Changing a nanobody against a HicB family antitoxin

The target was a toxin-antitoxin system HicB family antitoxin from Pseudomonadaceae.

Target sequence: MSRRALASVASDQEVAVPYQVSLSPEVAEAVRTSIDHSKQSWPEWVDLAISRLMRESKEERENLLADPKPGSRSGKQTLSFRIYPSTLQQIRQLAKENRSNMHTVLSHAFFMHALSTDLSA

Starting nanobody, numbered sequentially along its chain: QVQLVESGGGLVQAGGSLRLSCAASGRISSILFMGWFRQAQGKEREFVATILWSDGGRYYTNSVKGRFTISRDDATNTVYLQMNSLKPEDTAIYYCAAFVPSTSPGDPPSPAQFYWGQGTQVTVSS

Here is the predicted structure of the unmutated complex.
């Protein structure tokens, strides 16, 4: 990347870009509840969700991503958010490595992260 | 709003099976999904399995795939967790959970939240 891109990160942070994913209403509500409870920004929440998936062993990730996406038969809601370019690259690589696609990676990572957050506050 | 009553826990030898049940009552028409979580001594509560109310989609944590099966009976609003090939690492208190809006009928919608059962102990001896 150019020095101009790096120099614009005086806070040592990437500039998040817009992205969207379609989720079932149940999954979308769980995701919204998780981020609201976490008090995190969308790029931070998404990065944590992918990081959780990356902490799984390679075999465990392969097993998870072989499953159908959460709520694949239900009606869908479009969830619009911002995401760090580095997180997006991780998702792209996970999709390639697991012979999957970006939507499937996002759907599983989001639902599993939402289910794994402490909601007993 | 929603009340959950669990049953089916107990002591079993490794390799054995147990079936947990969770009956839901109250404002059940608003349930988004139900599931099972577990908490081993000294550990955080962790997700085990869910079933979506809209389409019956089932989801499991990696450590139980192939061994545990979640199912539901719409007529009785009961969710089951069939646990096969049990391991000592499965020892925990198992909690039924329902994800629902937090308000009564006729109230404005509010953010959804989990409602929890009392928990049932599962102990797997080697």
């Amino acid at each position: 990347m150019s020095r101009r891109a790096l120099a614009s990160v005086a806070s040592d942070q990437e500039v998040a870009v817009p992205y969207q994913v379609s989720l079932s209403p149940e999954v979308a509500e769980a995701v919204r509840t998780s981020i609201d409870h976490s008090k995190q920004s969308w790029p931070e929440w998404v990065d944590l969700a992918i990081s959780r998936l990356m902490r799984e062993s390679k075999e465990e990730r392969e097993n998870l991503l072989a499953d159908p996406k959460p709520g694949s038969r239900s009606g869908k809601q479009t969830l619009s958010f911002r995401i760090y370019p580095s997180t997006l690259q991780q998702i792209r690589q996970l999709a390639k490595e697991n012979r999957s696609n970006m939507h499937t990676v996002l759907s599983h990572a989001f639902f599993m992260h939402a289910l794994s957050t402490d909601l007993s506050a | 709003q929603v009340q959950l009553v669990e049953s089916g826990g107990g002591l079993v030898q490794a390799g054995g099976s147990l079936r947990l049940s969770c009956a839901a009552s109250g404002r059940i028409s608003s349930i988004l999904f139900m599931g099972w979580f577990r908490q081993a001594q000294g550990k955080e509560r962790e997700f085990v399995a869910t079933i979506l109310w809209s389409d019956g989609g089932r989801y499991y944590t990696n450590s139980v795939k192939g061994r545990f099966t979640i199912s539901r009976d719409d007529a009785t609003n009961t969710v089951y967790l069939q646990m096969n090939s049990l391991k000592p690492e499965d020892t925990a208190i198992y909690y039924c959970a329902a994800f629902v809006p937090s308000t009564s009928p006729g109230d404005p919608p509010s953010p959804a939240q989990f409602y929890w059962g009392q928990g049932t102990q599962v102990t797997v001896s080697s």

All structures and binding outcomes here were computed predictions, not measurements.

The first candidate combined Y59E in CDR2 with F114P in CDR3, and its predicted affinity was greatly reduced. In the starting design, Y59 had rested against target K69 and F111, and F114 against target L119. The candidate could not be placed reliably, so its contacts were unknown. Losing these aromatic side chains plausibly removed useful packing, although the effects of the added charge and the proline could not be separated.

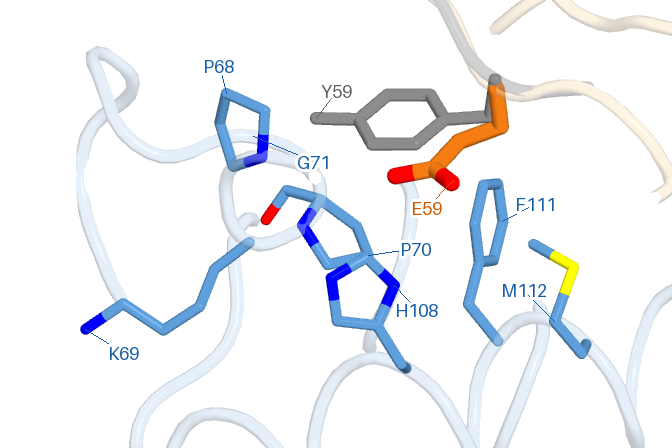
Y59E laid onto the earlier design's pose near target K69, H108 and F111, with the old side chain gray, the new one orange and target residues blue. Dashes in these pictures mark polar contacts in a single prediction; the discussion ignores those that don't recur across predictions.

The binder with W53S in CDR2 and P108S in CDR3 was a stronger predicted hit than the starting design. The bulky W53 had only grazed target E26, whereas S53 hydrogen-bonded to it through both backbone and side chain. Binder position 108 had no lasting contact before or after. A small hydrogen-bond donor beside a glutamate offered the likelier explanation, but neither change was tested alone. Both were carried forward in the working design.

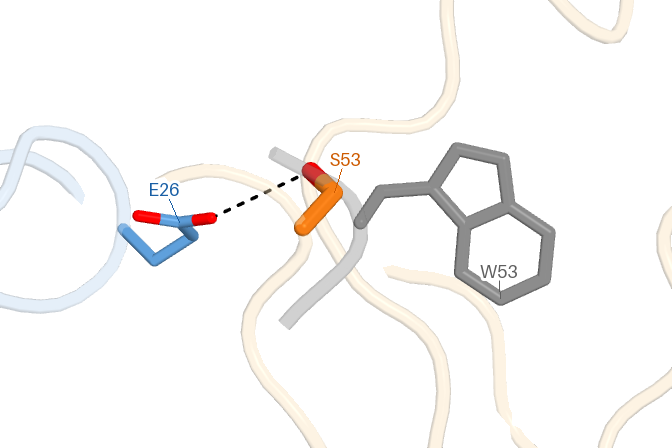
W53S beside target E26.

The next candidate carried F33W in CDR1, and its modelled binding was far weaker than that of the working design. F33 had lain among target E26, A30, F111 and L115. Tryptophan kept these partners except A30, but hydrogen bonds from the S53 backbone to target E26 and from binder K65 to target N63 disappeared. The larger ring probably fitted poorly between the target helices.

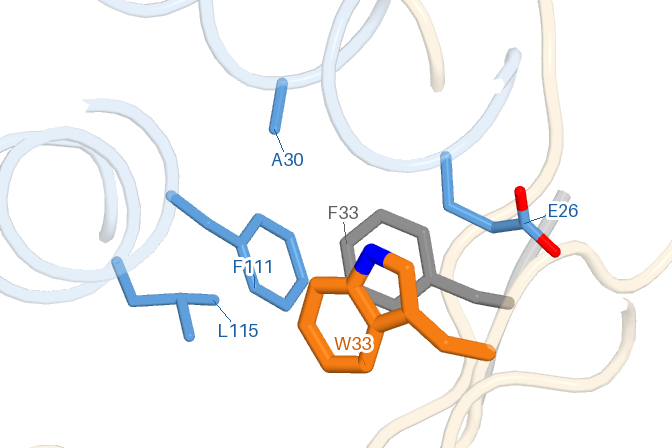
F33W among target E26, A30, F111 and L115.

With S53Y in CDR2 and F99D in CDR3, predicted binding appeared sharply diminished. S53 had hydrogen-bonded to target E26, and F99 had touched target E29, T33 and L119. No dependable arrangement emerged for the new complex. Aspartate may have been repelled by target E29, and tyrosine restored bulk at position 53, so either could have contributed.

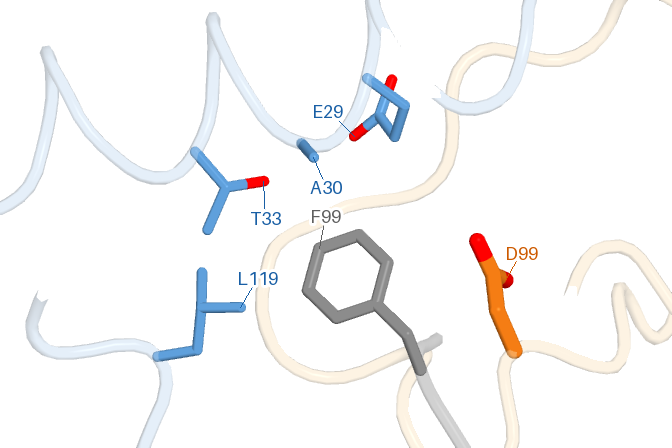
F99D with target E29, A30, T33 and L119.

Predicted affinity after F99H alone was reduced. Histidine still met target E29 but no longer reached T33 or L119, and the binder's S53 lost its backbone hydrogen bond to target E26. A smaller, more polar ring seemed less able than phenylalanine to cover this helical surface.

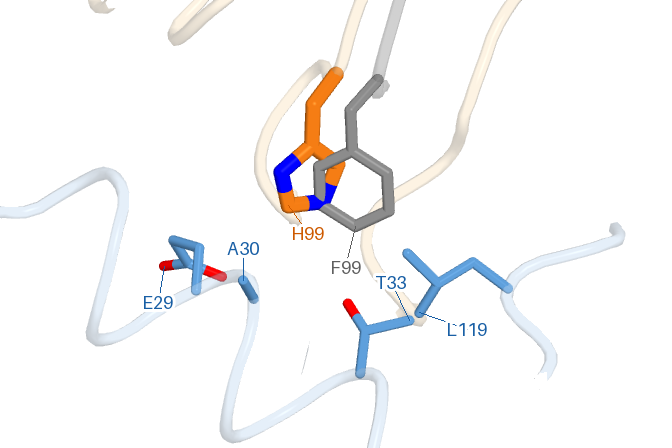
F99H with target E29, T33 and L119.

The binder with L52F in CDR2 was predicted to be a stronger hit than the working design. Phenylalanine kept leucine's contacts with target E26 and F111 and extended to P70 and G71 in a target loop. Nearby, binder D55 gained contact with target S72 and a hydrogen bond to the backbone of target R73. The broad ring apparently tied the loop into the interface, outweighing losses that included the S53 backbone bond. L52F was kept.

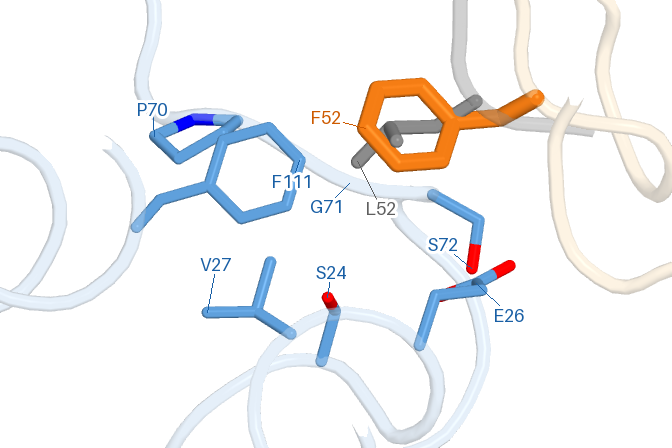
L52F among target E26, P70, G71 and F111.

A candidate pairing L32R in CDR1 with D55L in CDR2 had far weaker computed binding than the working design. L32 had leaned on target E26 and E29, and arginine kept the former while forming a salt bridge with the latter. L55, however, lost aspartate's hold on target S72 and R73, and binder S54 lost its hydrogen bond to target E26. An attractive new charge pair was evidently not enough to make this combination favorable.

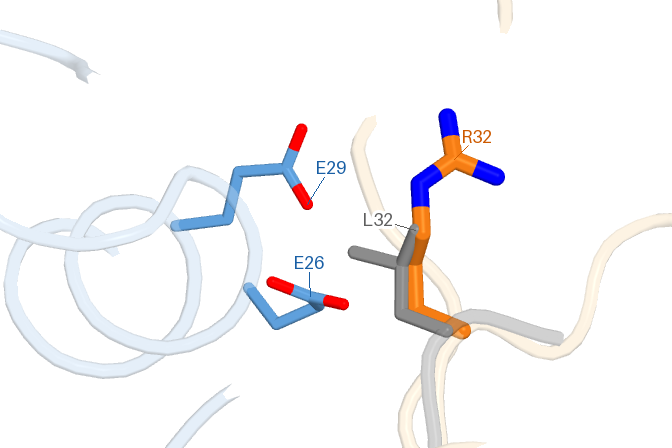
L32R beside target E26 and E29.

In the presence of F99I, modelled binding appeared diminished. F99 in the working design covered target E29, A30 and T33, while isoleucine made no persistent contact. Binder P111 picked up target T33 and D36, but D55 lost its bond to target R73. The shorter, branched side chain probably could not span the distance to the helix.

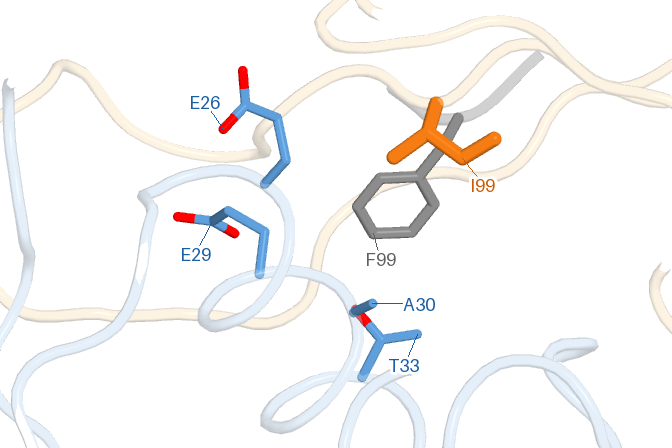
F99I with target E29, A30 and T33.

Expected affinity after Y59F was greatly reduced. Tyrosine had nestled against target P70, H108, F111 and M112 and hydrogen-bonded to H108. Phenylalanine touched target L64, P70 and H108, without the hydrogen bond or the contacts with F111 and M112. Binder D55 also let go of the target R73 backbone. Since the change removed only a hydroxyl, that group likely both bonded to the histidine and held the ring against its hydrophobic neighbors.

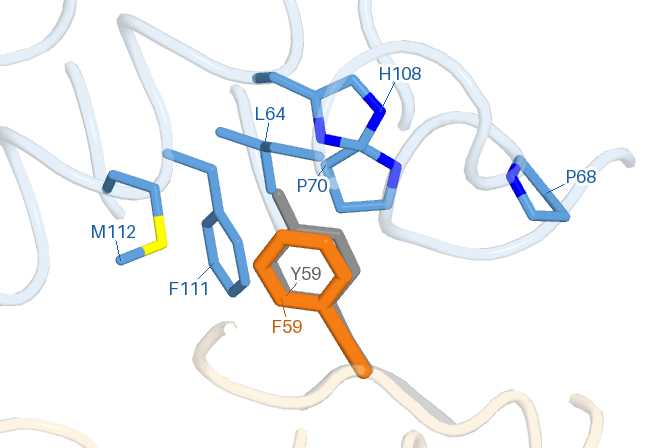
Y59F among target L64, P70, H108, F111 and M112.

The binder with F52A and F99L was a weaker predicted hit than the working design. Alanine touched only target S72, giving up E26, P70, G71 and F111. Leucine retained target E29 and A30 but not T33. Both changes exchanged a ring for a smaller aliphatic group, so reduced coverage was a reasonable explanation, with the share of each unresolved.

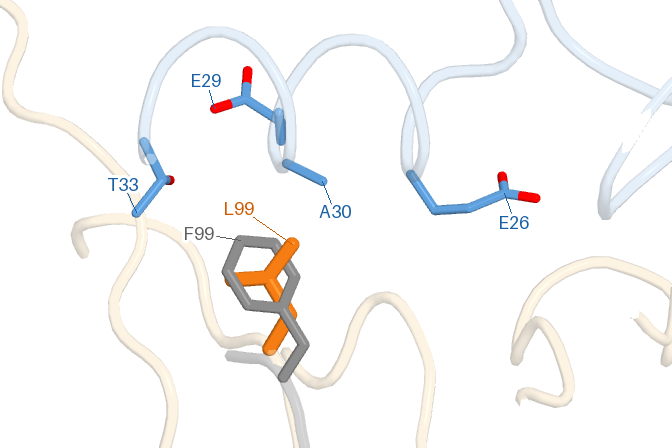
F99L with target E29, A30 and T33.

For the F99M candidate, computed binding was weaker than that of the working design. Methionine reached target A30 and T33 but missed E29, and the bond from binder D55 to target R73 was lost. Hydrophobic character alone seemed insufficient here, perhaps because a flexible chain could not cover the helix as a flat ring did.

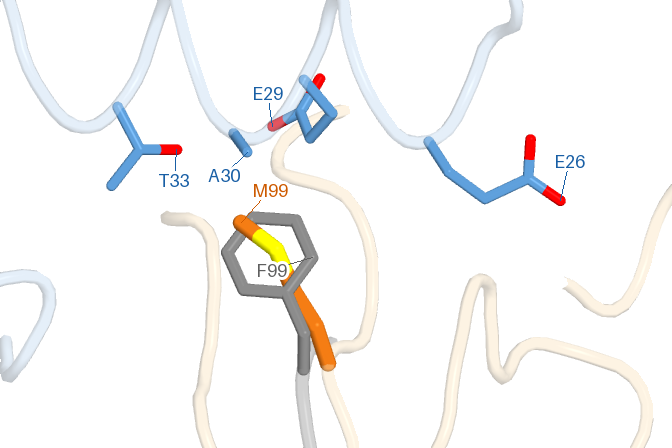
F99M with target E29, A30 and T33.

With A112I in CDR3, predicted binding appeared diminished. Alanine had sat against target E29 and T33, whereas isoleucine had no stable contact, and the neighboring binder residue Q113 met T33 instead. The extra bulk may have forced this part of the loop to rearrange, which would explain how a larger side chain came to touch less.

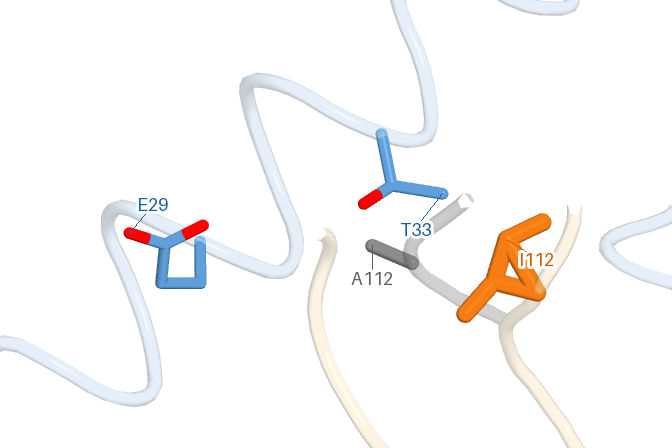
A112I near target E29 and T33.

Predicted affinity after F52I fell steeply. Isoleucine kept target E26 and F111 but lost P70 and G71, and the binder shifted on the target. Binder D55 came away from target S72 and R73, and framework residue F37 from target L115. This undid the contacts gained with L52F, supporting the idea that the ring helped secure the target loop.

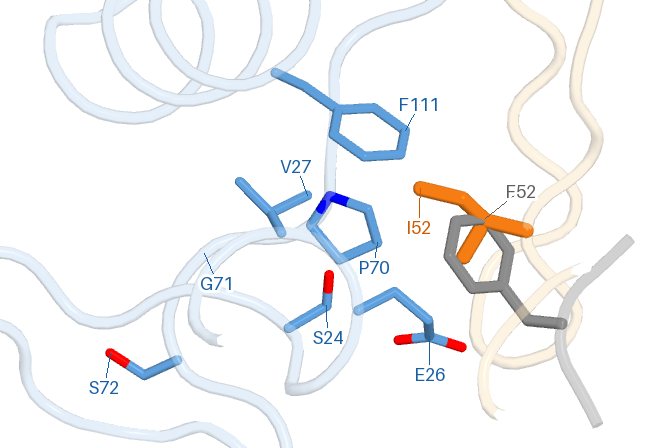
F52I among target E26, P70, G71 and F111.

The binder with S54T in CDR2 was predicted to be a hit comparable to the working design. Serine had hydrogen-bonded to target E26 and S72. Threonine preserved the bond to E26 and simply rested against S72. Their shared hydroxyl probably explained the tolerance, with the extra methyl adding no clear benefit. The working design retained serine.

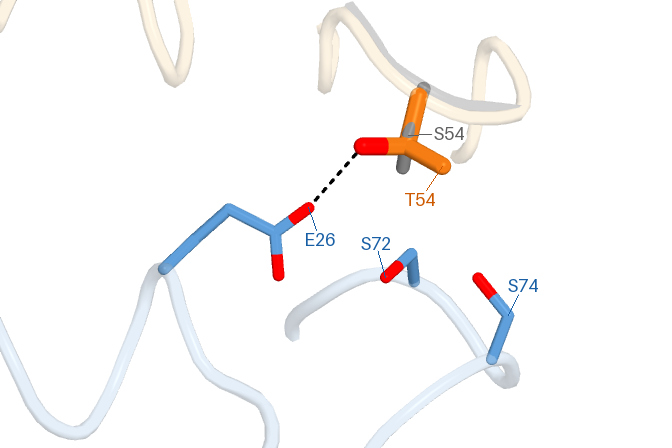
S54T with target E26, S72 and S74.

The candidate carrying D55K and Y59M had far weaker modelled binding than the working design. Lysine did not maintain aspartate's contacts with target S72 and R73. Methionine stayed against target P70 and F111 but lost M112 and H108, hydrogen bond included. Reversing a charge near target R73 may have hurt, as may losing the tyrosine hydroxyl, but the pair did not reveal which mattered more.

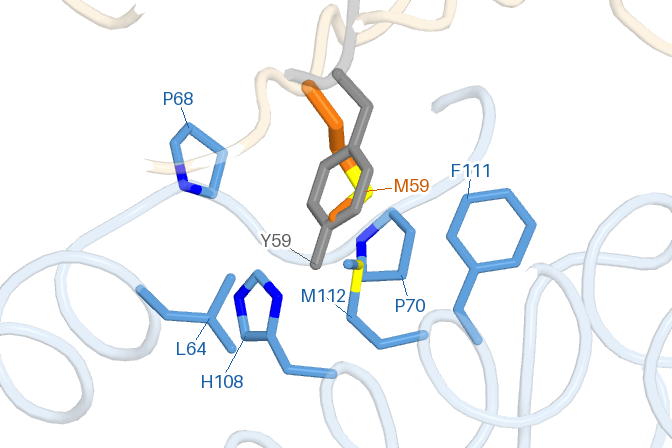
Y59M among target P70, H108, F111 and M112.

In the presence of G57S in CDR2, predicted binding appeared enhanced. Glycine had made no consistent contact, and serine only brushed target G71, S72 and R73. Elsewhere, binder F33 gained target E26, and framework residues F37 and R45 took over from F114 against target L119. The light local contacts did not clearly explain the gain, although replacing a flexible glycine might have steadied CDR2. G57S joined the working design.

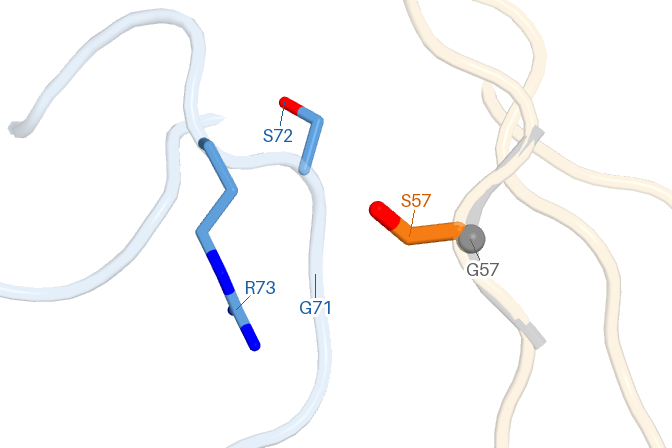
G57S near target G71, S72 and R73.

Computed affinity after F52S was reduced. Serine touched and hydrogen-bonded to target E26 but surrendered the ring's contacts with target P70, G71 and F111. The polar bond apparently did not repay the lost packing. The penalty was smaller than with isoleucine in the preceding working design, suggesting that shape mattered as well as size.

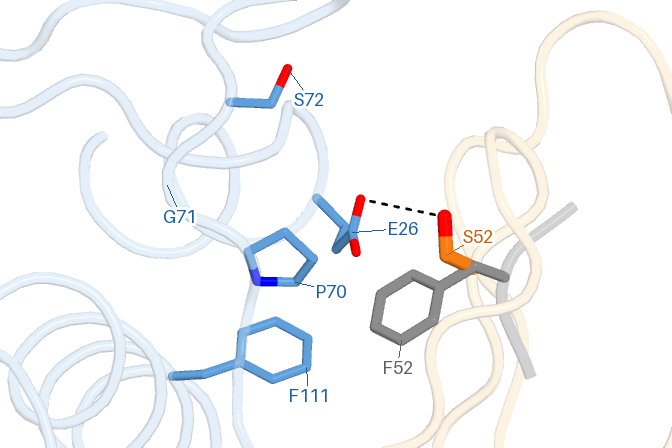
F52S among target E26, P70, G71 and F111.

The best design overall carried W53S, P108S, L52F and G57S. It was predicted to bind far better than the starting nanobody, and its interface was modelled with confidence.

Final sequence: QVQLVESGGGLVQAGGSLRLSCAASGRISSILFMGWFRQAQGKEREFVATIFSSDGSRYYTNSVKGRFTISRDDATNTVYLQMNSLKPEDTAIYYCAAFVPSTSPGDSPSPAQFYWGQGTQVTVSS

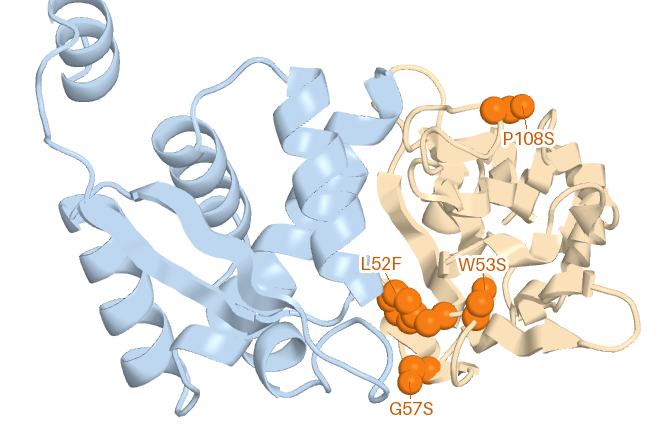
The whole final complex, with the target pale blue, the binder pale orange and the side chains that differ from the start as orange spheres.

The predictions favored a binder with well-fitted aromatic side chains. F33 sat between the target helices bearing A30 and F111, F52 linked target E26 and F111 to the loop at P70 and G71, and F99 covered target E29, A30 and T33. Binder position 59 favored tyrosine, with its ring on a hydrophobic patch and its hydroxyl available to target H108. Framework residues F37, R45, F47 and W116 lined the target's M112, L115 and L119 surface, though their preferences went untested.

Around these anchors, the predictions favored small polar residues in CDR2: serine at 57, serine or threonine at 54 to bond with target E26, and, on evidence from paired changes only, serine at 53 and aspartate at 55, the latter facing target S72 and R73. They argued against enlarging binder F33 or A112, removing the hydroxyl of Y59, or trading the phenylalanines at 52 and 99 for aliphatic or polar side chains.